Substitutions in a minibinder against an Alistipes metal-binding protein

Our target was a Zn/Mn-family metal ABC transporter solute-binding protein from Alistipes, or possibly one domain of it.

The target sequence: AHGVDPHIWTSPRALQKMAQNAYAAIRRAYPDSAKYETNYKRLQADLRALDARTGEKIAQSSIEYFIIYHPALTYYARDYGIRQVAIEADGKEPSAKRLTQVIRQAREDGVRRILYQNQFPASSVEIIARDIDAEYVEVDPLREDAIANIDAITDIITRR

The starting binder sequence: MLKIDSLGGLFIVLVRLIKEDDDDELEEDAKQFLKYIKEVEDDDDEEAEEKLLEIFEKIAGKKFSEKVVEAIIKSFFKLEDEVKQ

Predicted complex (target, then binder):
Amino acid sequence: AHGVDPHIWTSPRALQKMAQNAYAAIRRAYPDSAKYETNYKRLQADLRALDARTGEKIAQSSIEYFIIYHPALTYYARDYGIRQVAIEADGKEPSAKRLTQVIRQAREDGVRRILYQNQFPASSVEIIARDIDAEYVEVDPLREDAIANIDAITDIITRR
Amino acid sequence: MLKIDSLGGLFIVLVRLIKEDDDDELEEDAKQFLKYIKEVEDDDDEEAEEKLLEIFEKIAGKKFSEKVVEAIIKSFFKLEDEVKQ
């Protein structure tokens, strides 16, 4: 609500810490639960694997940044050392100057995709994508299967 | 102020930690919780925030004591502050 991206669960590393902290509380109260321990170990293994393959795929792609309308992937971008270039400015539609700047850089760099969330106006994204001959692709930072979701986001960002 | 809009991420993790085979009630609760989060249009909507917290506590309270639920929520808010720096 005040401009800080709340989507920490787009970071596999933050997800690992979330799981660790939640499980610590659970384990303290239920130290003999084989079910919770099994689920926790599997989740951590899955998240460590996700972190490794996400980092590898981004590194192999050599991308330096991605364009997104609303900055919903801040912590994902931070974890893997790429820039999130947001079209929206401080919760508002971008100025003409901002749009021109983003379009110019995107053309020079051959950007092929612009990301957006369904609840935001697609018309601005469509106009920009058309101008640079890029596709616009919907992403959802919050899905039931966070691991599959991060895989899908990574594919969108890194595919040719 | 409660950071209710971030509870979706915590809930995803919690579901993975507590999931049992054939837990249809938990799966349906998870779908409804995530749907409600996505329907909140104004993150300053105190009624939506209160309802989200109530739903979270209802689901978690089926598996854990109030003390455990409070510890999970507290640790999440502390982590959230650390990550957002």

All structures and binding effects here are model predictions, so experiments might tell a different story.

We began with K38P, in the binder's second helix. K38 formed a salt bridge with target D140, packed against target L142 and hydrogen-bonded to its backbone. Following K38P, the modelled complex showed impaired binding. The proline only grazed target Q119, and although binder E41 gained a hydrogen bond to target H7, binder I18 left target Y36. Proline has neither lysine's charge nor its reach, and it may also have distorted the helix.

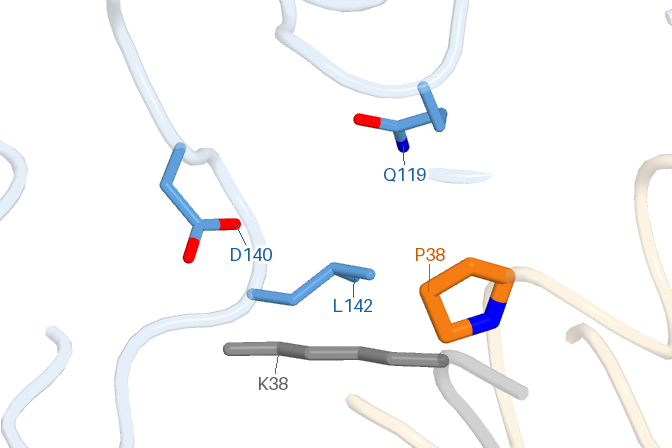
K38P near target Q119, D140 and L142, with the old side chain in gray, the new one in orange and target residues in blue. Each close-up shows one of several predicted models, with close polar atoms joined by dashes; the text goes by what most predictions agree on, which may be fewer bonds.

Next came G8F, in the first helix, where the glycine made only glancing contact with target L142. This binder was predicted to bind more strongly, and it became the best design so far. F8 packed against target W9 and L142. Around it, binder L34 and I37 lost their packing on L142 and K38 its hydrogen bond, while binder E41 reached L142 and binder S75 met target N21. The ring probably covered a hydrophobic patch that glycine had left open.

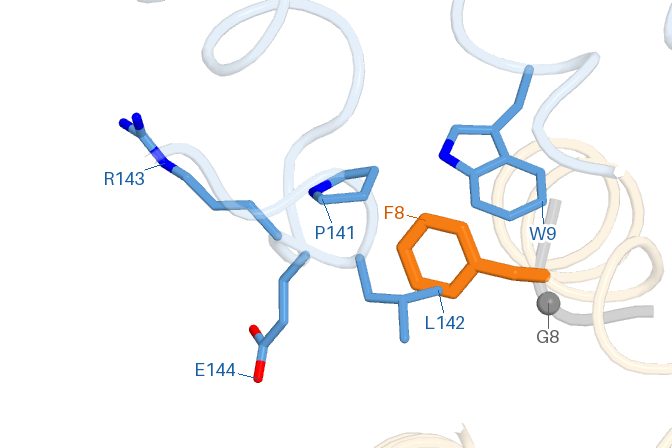
G8F beside target W9, P141, L142, R143 and E144.

With F8 in place, we come to K38R. The lysine still paired with target D140 and rested against L142. The binder with K38R matched the best design so far in predicted binding, and the lysine stayed. Arginine kept both contacts and restored the hydrogen bond to the L142 backbone, while binder D42 gained one to target Q119. Apparently either long, positive side chain could do this job.

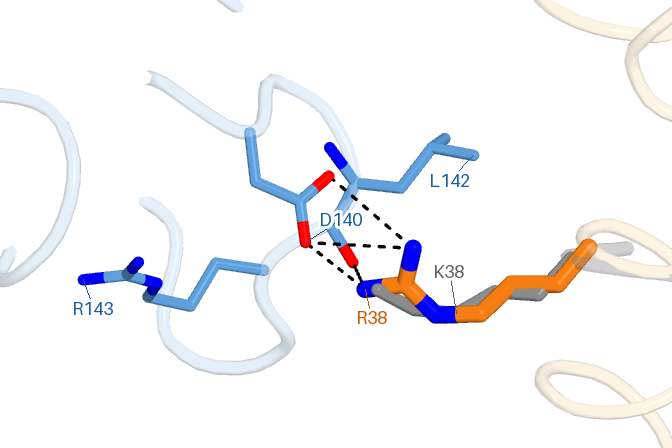
K38R with target D140, L142 and R143.

L34H, one turn earlier in that helix, replaced a leucine lying against target E144. The variant was computed to preserve affinity and was not kept. Histidine stayed on E144 and hydrogen-bonded to the backbone of target L142. Binder D42 again reached Q119, while binder I12 lost its contact with E144. Notice that added hydrogen bonds need not pay, perhaps because polar groups must give up water to form them.

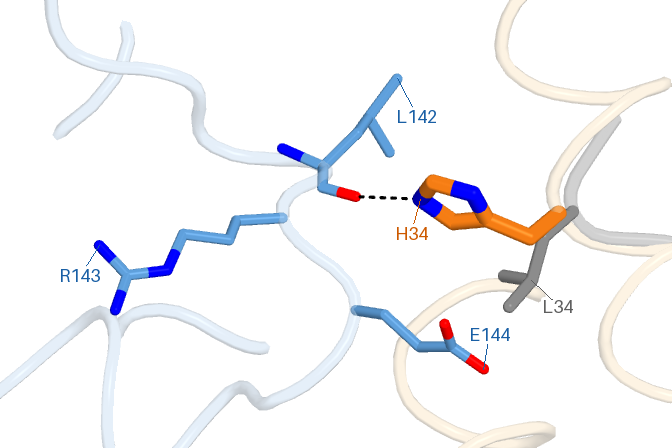
L34H with target L142, R143 and E144.

D5N removed the charge from a first-helix aspartate that packed on target P6. The modelled complex showed unchanged binding, so D5 remained. Asparagine just brushed target P6 and W9, and the backbone hydrogen bond between binder S65 and target Y30 disappeared. Neutralizing this position was evidently not enough to help.

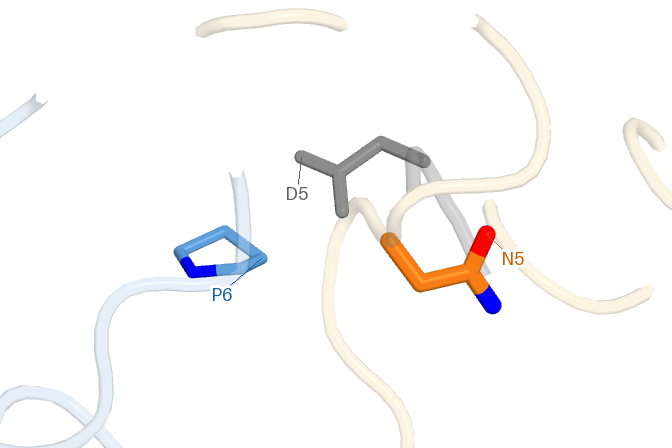
D5N next to target P6.

Over in the fourth helix, F76L replaced a ring that sat against target I8 and M18. This binder was expected to bind more weakly. Leucine no longer reached I8 and scarcely met M18. Packing shifted elsewhere too, with binder L10 settling on M18, but binder I72 leaving target A22 and binder E80 leaving I8. The smaller side chain was probably unable to span the surface that phenylalanine covered.

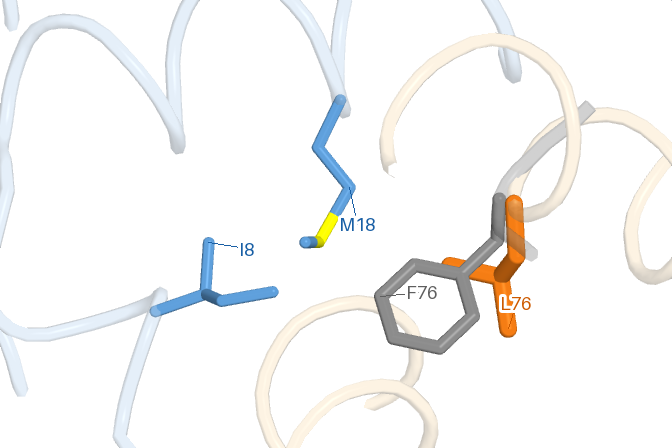
F76L with target I8 and M18.

L10Y enlarged a first-helix leucine that had only a faint contact with target M18. In the prediction, this binder underperformed the best design so far. Tyrosine did pack on M18, but binder F76 lost target I8 and picked up A22, and binder I12 came off target E144. The new ring may have gained its contact by displacing a more useful one.

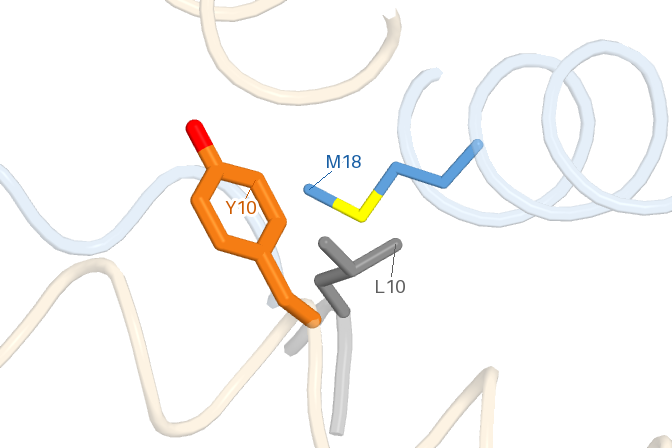
L10Y beside target M18.

F8A trimmed the binder's phenylalanine, which lay against target W9 and L142, to a methyl group. The variant was predicted to lower affinity sharply. Alanine still touched W9 but missed L142. Binder I37 returned to L142, and binder I12 lost E144. Taken together with glycine, this suggested that position 8 needed enough bulk to cover W9 and L142 at once.

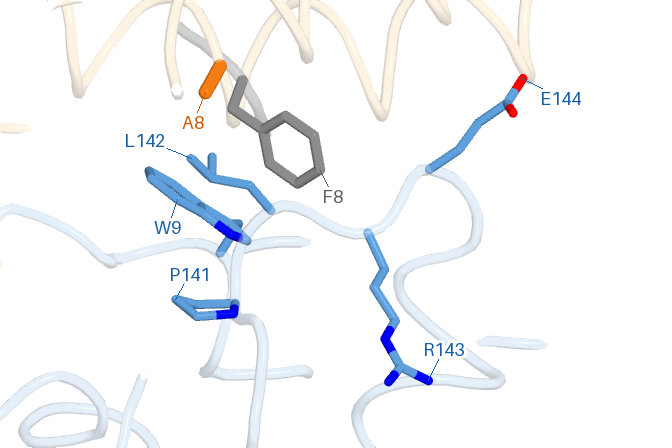
F8A with target W9, P141, L142, R143 and E144.

At the end of the first helix, I18V shortened an isoleucine that packed on target Y36. Computed binding was essentially unchanged, and the isoleucine was retained. Valine made the same contact, with no changes elsewhere, so the extra carbon of isoleucine seemed to contribute little.

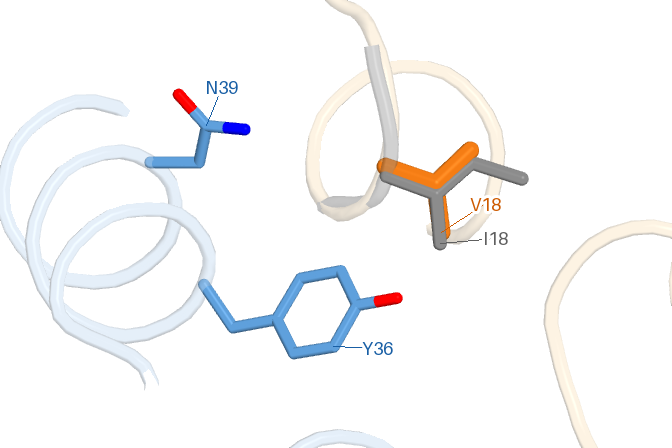
I18V with target Y36 and N39.

L10I returned to the binder leucine that grazed target M18, this time changing its shape without changing its size. The binder was predicted to hold the target more weakly. Isoleucine made no lasting contact with the target, binder I12 moved from target E144 to W9, and binder E41 lost L142. With tyrosine also faring worse, leucine may have mattered for how the first helix sat, though its own slight contact cannot explain these results.

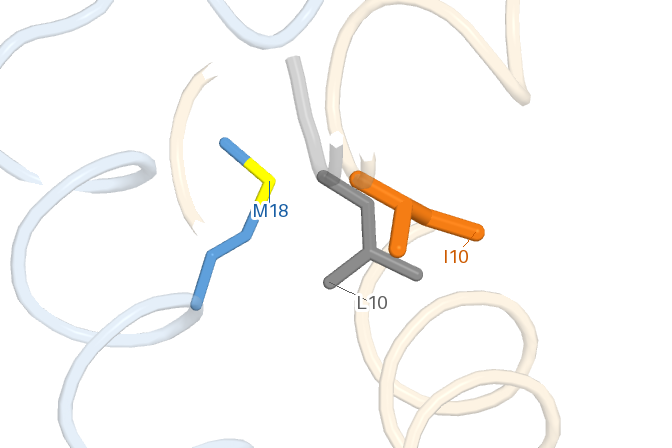
L10I near target M18.

I72T put a smaller, polar residue in the fourth helix, where isoleucine packed against target A22 and I26. This binder fell short of the best design so far in modelled binding. Threonine kept A22 but lost I26, and binder I12 again left E144. A hydroxyl group and a shorter reach were probably a poor match for this nonpolar face of a target helix.

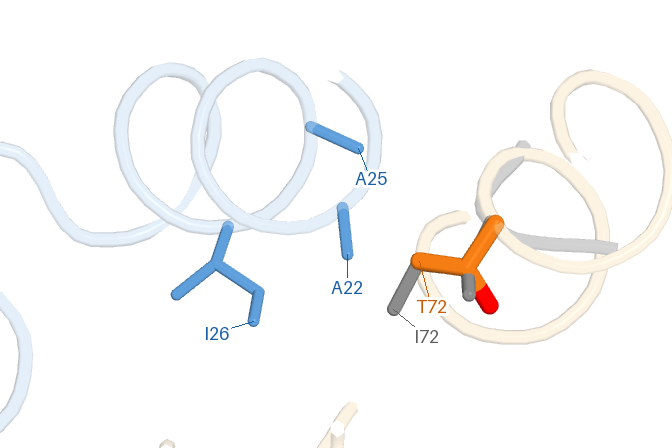
I72T with target A22, A25 and I26.

D5L revisited the binder aspartate resting on target P6. This variant was predicted to enhance affinity and became the best design so far, now carrying both F8 and L5. Leucine packed against target P6, H7, W9 and L142, and binder M1 also reached P6, while binder S75 let go of N21. Since asparagine had made no difference, the gain probably came from nonpolar packing more than from losing the charge. L5 sat about a turn from F8 and shared its patch.

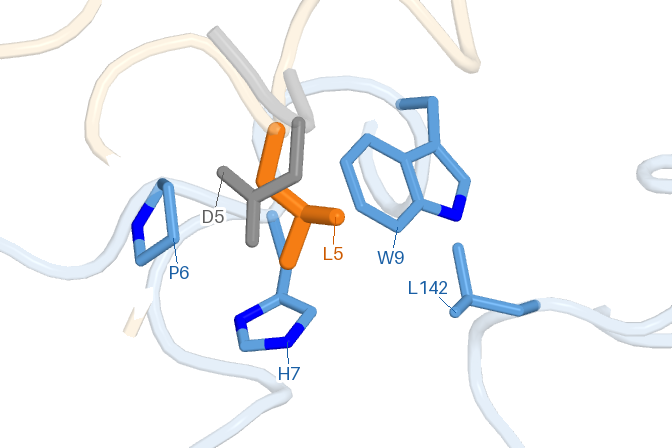
D5L among target P6, H7, W9 and L142.

On that background, E41D shortened a second-helix glutamate that leaned on target L142. The modelled complex showed impaired binding. Aspartate had no persistent target contact, and the other contacts were unchanged. Because the charge was the same, the likely cause was the missing methylene, which had let glutamate reach the leucine.

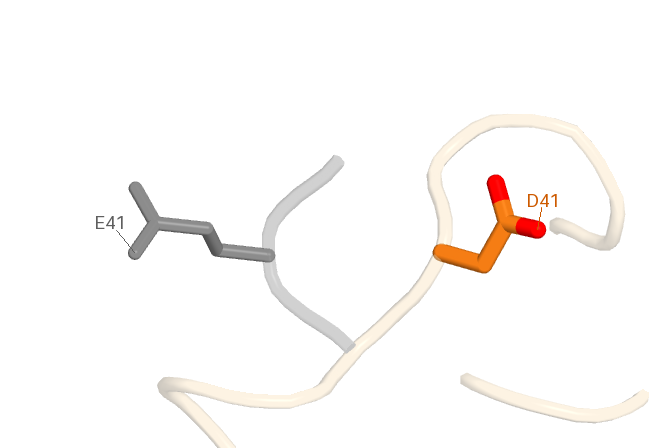
E41D with the old binder laid onto the new pose, and no target residue close enough to be drawn.

I12N made a first-helix position polar, replacing an isoleucine that packed on target E144. This binder was expected to bind about as strongly as before, and I12 stayed. Asparagine instead packed on target A146 and hydrogen-bonded to its backbone. One contact seemed to substitute for the other, which also cautions us against blaming the earlier setbacks on I12 leaving E144.

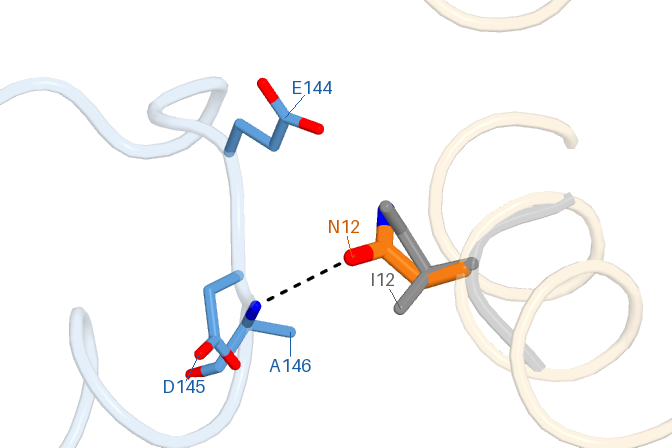
I12N with target E144, D145 and A146.

K19R changed a loop lysine just after the first helix, which made a backbone hydrogen bond with target N39. The binder with K19R matched the best design so far in the prediction and was not carried forward. The hydrogen bond persisted, and binder V68 gained packing on target Y30. A bond made through the backbone would presumably be indifferent to such a similar side chain.

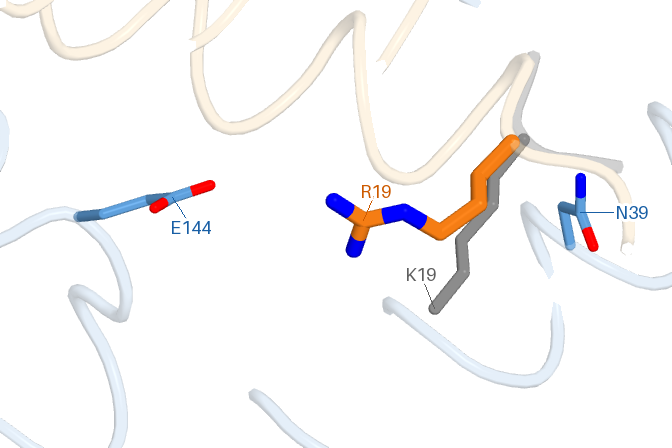
K19R with target N39 and E144.

The overall best design therefore carried D5L and G8F. It was predicted to bind far better than the starting binder, with a confidently modelled interface.

Its sequence: MLKILSLFGLFIVLVRLIKEDDDDELEEDAKQFLKYIKEVEDDDDEEAEEKLLEIFEKIAGKKFSEKVVEAIIKSFFKLEDEVKQ

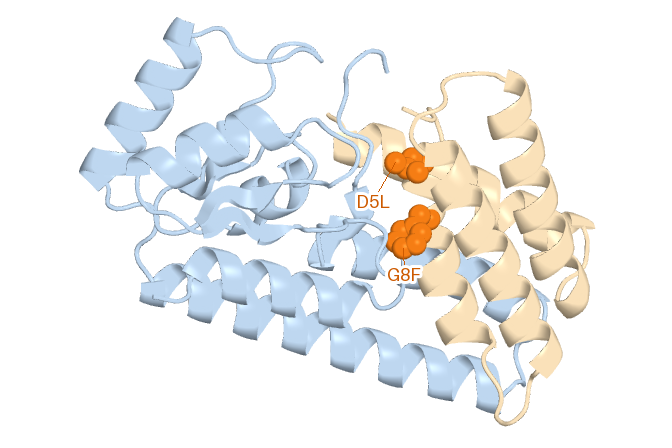
The whole final complex, with the target in pale blue, the binder in pale orange and the side chains that differ from the start as orange spheres.

So what does this target want from a binder? The predictions favored, above all, hydrophobic cover for target W9 and L142, with a large ring at binder position 8 and leucine at position 5. They also favored phenylalanine at 76 against target I8 and M18, isoleucine at 72 against target A22 and I26, and leucine at 10. Along the target loop holding D140 and L142, they favored lysine or arginine at binder position 38 and the reach of glutamate at 41.

Binder positions 12, 18, 19 and 34 tolerated the substitutions tried. Other contacts, including binder R16 with target D46 and binder L17 and F64 around target I26, persisted but were never tested. The predictions argued against shrinking the side chains at 8, 41, 72 and 76, against proline at 38, and against tyrosine or isoleucine at 10. Extra hydrogen bonds brought no clear benefit, and both predicted gains came from placing nonpolar side chains on the same hydrophobic patch.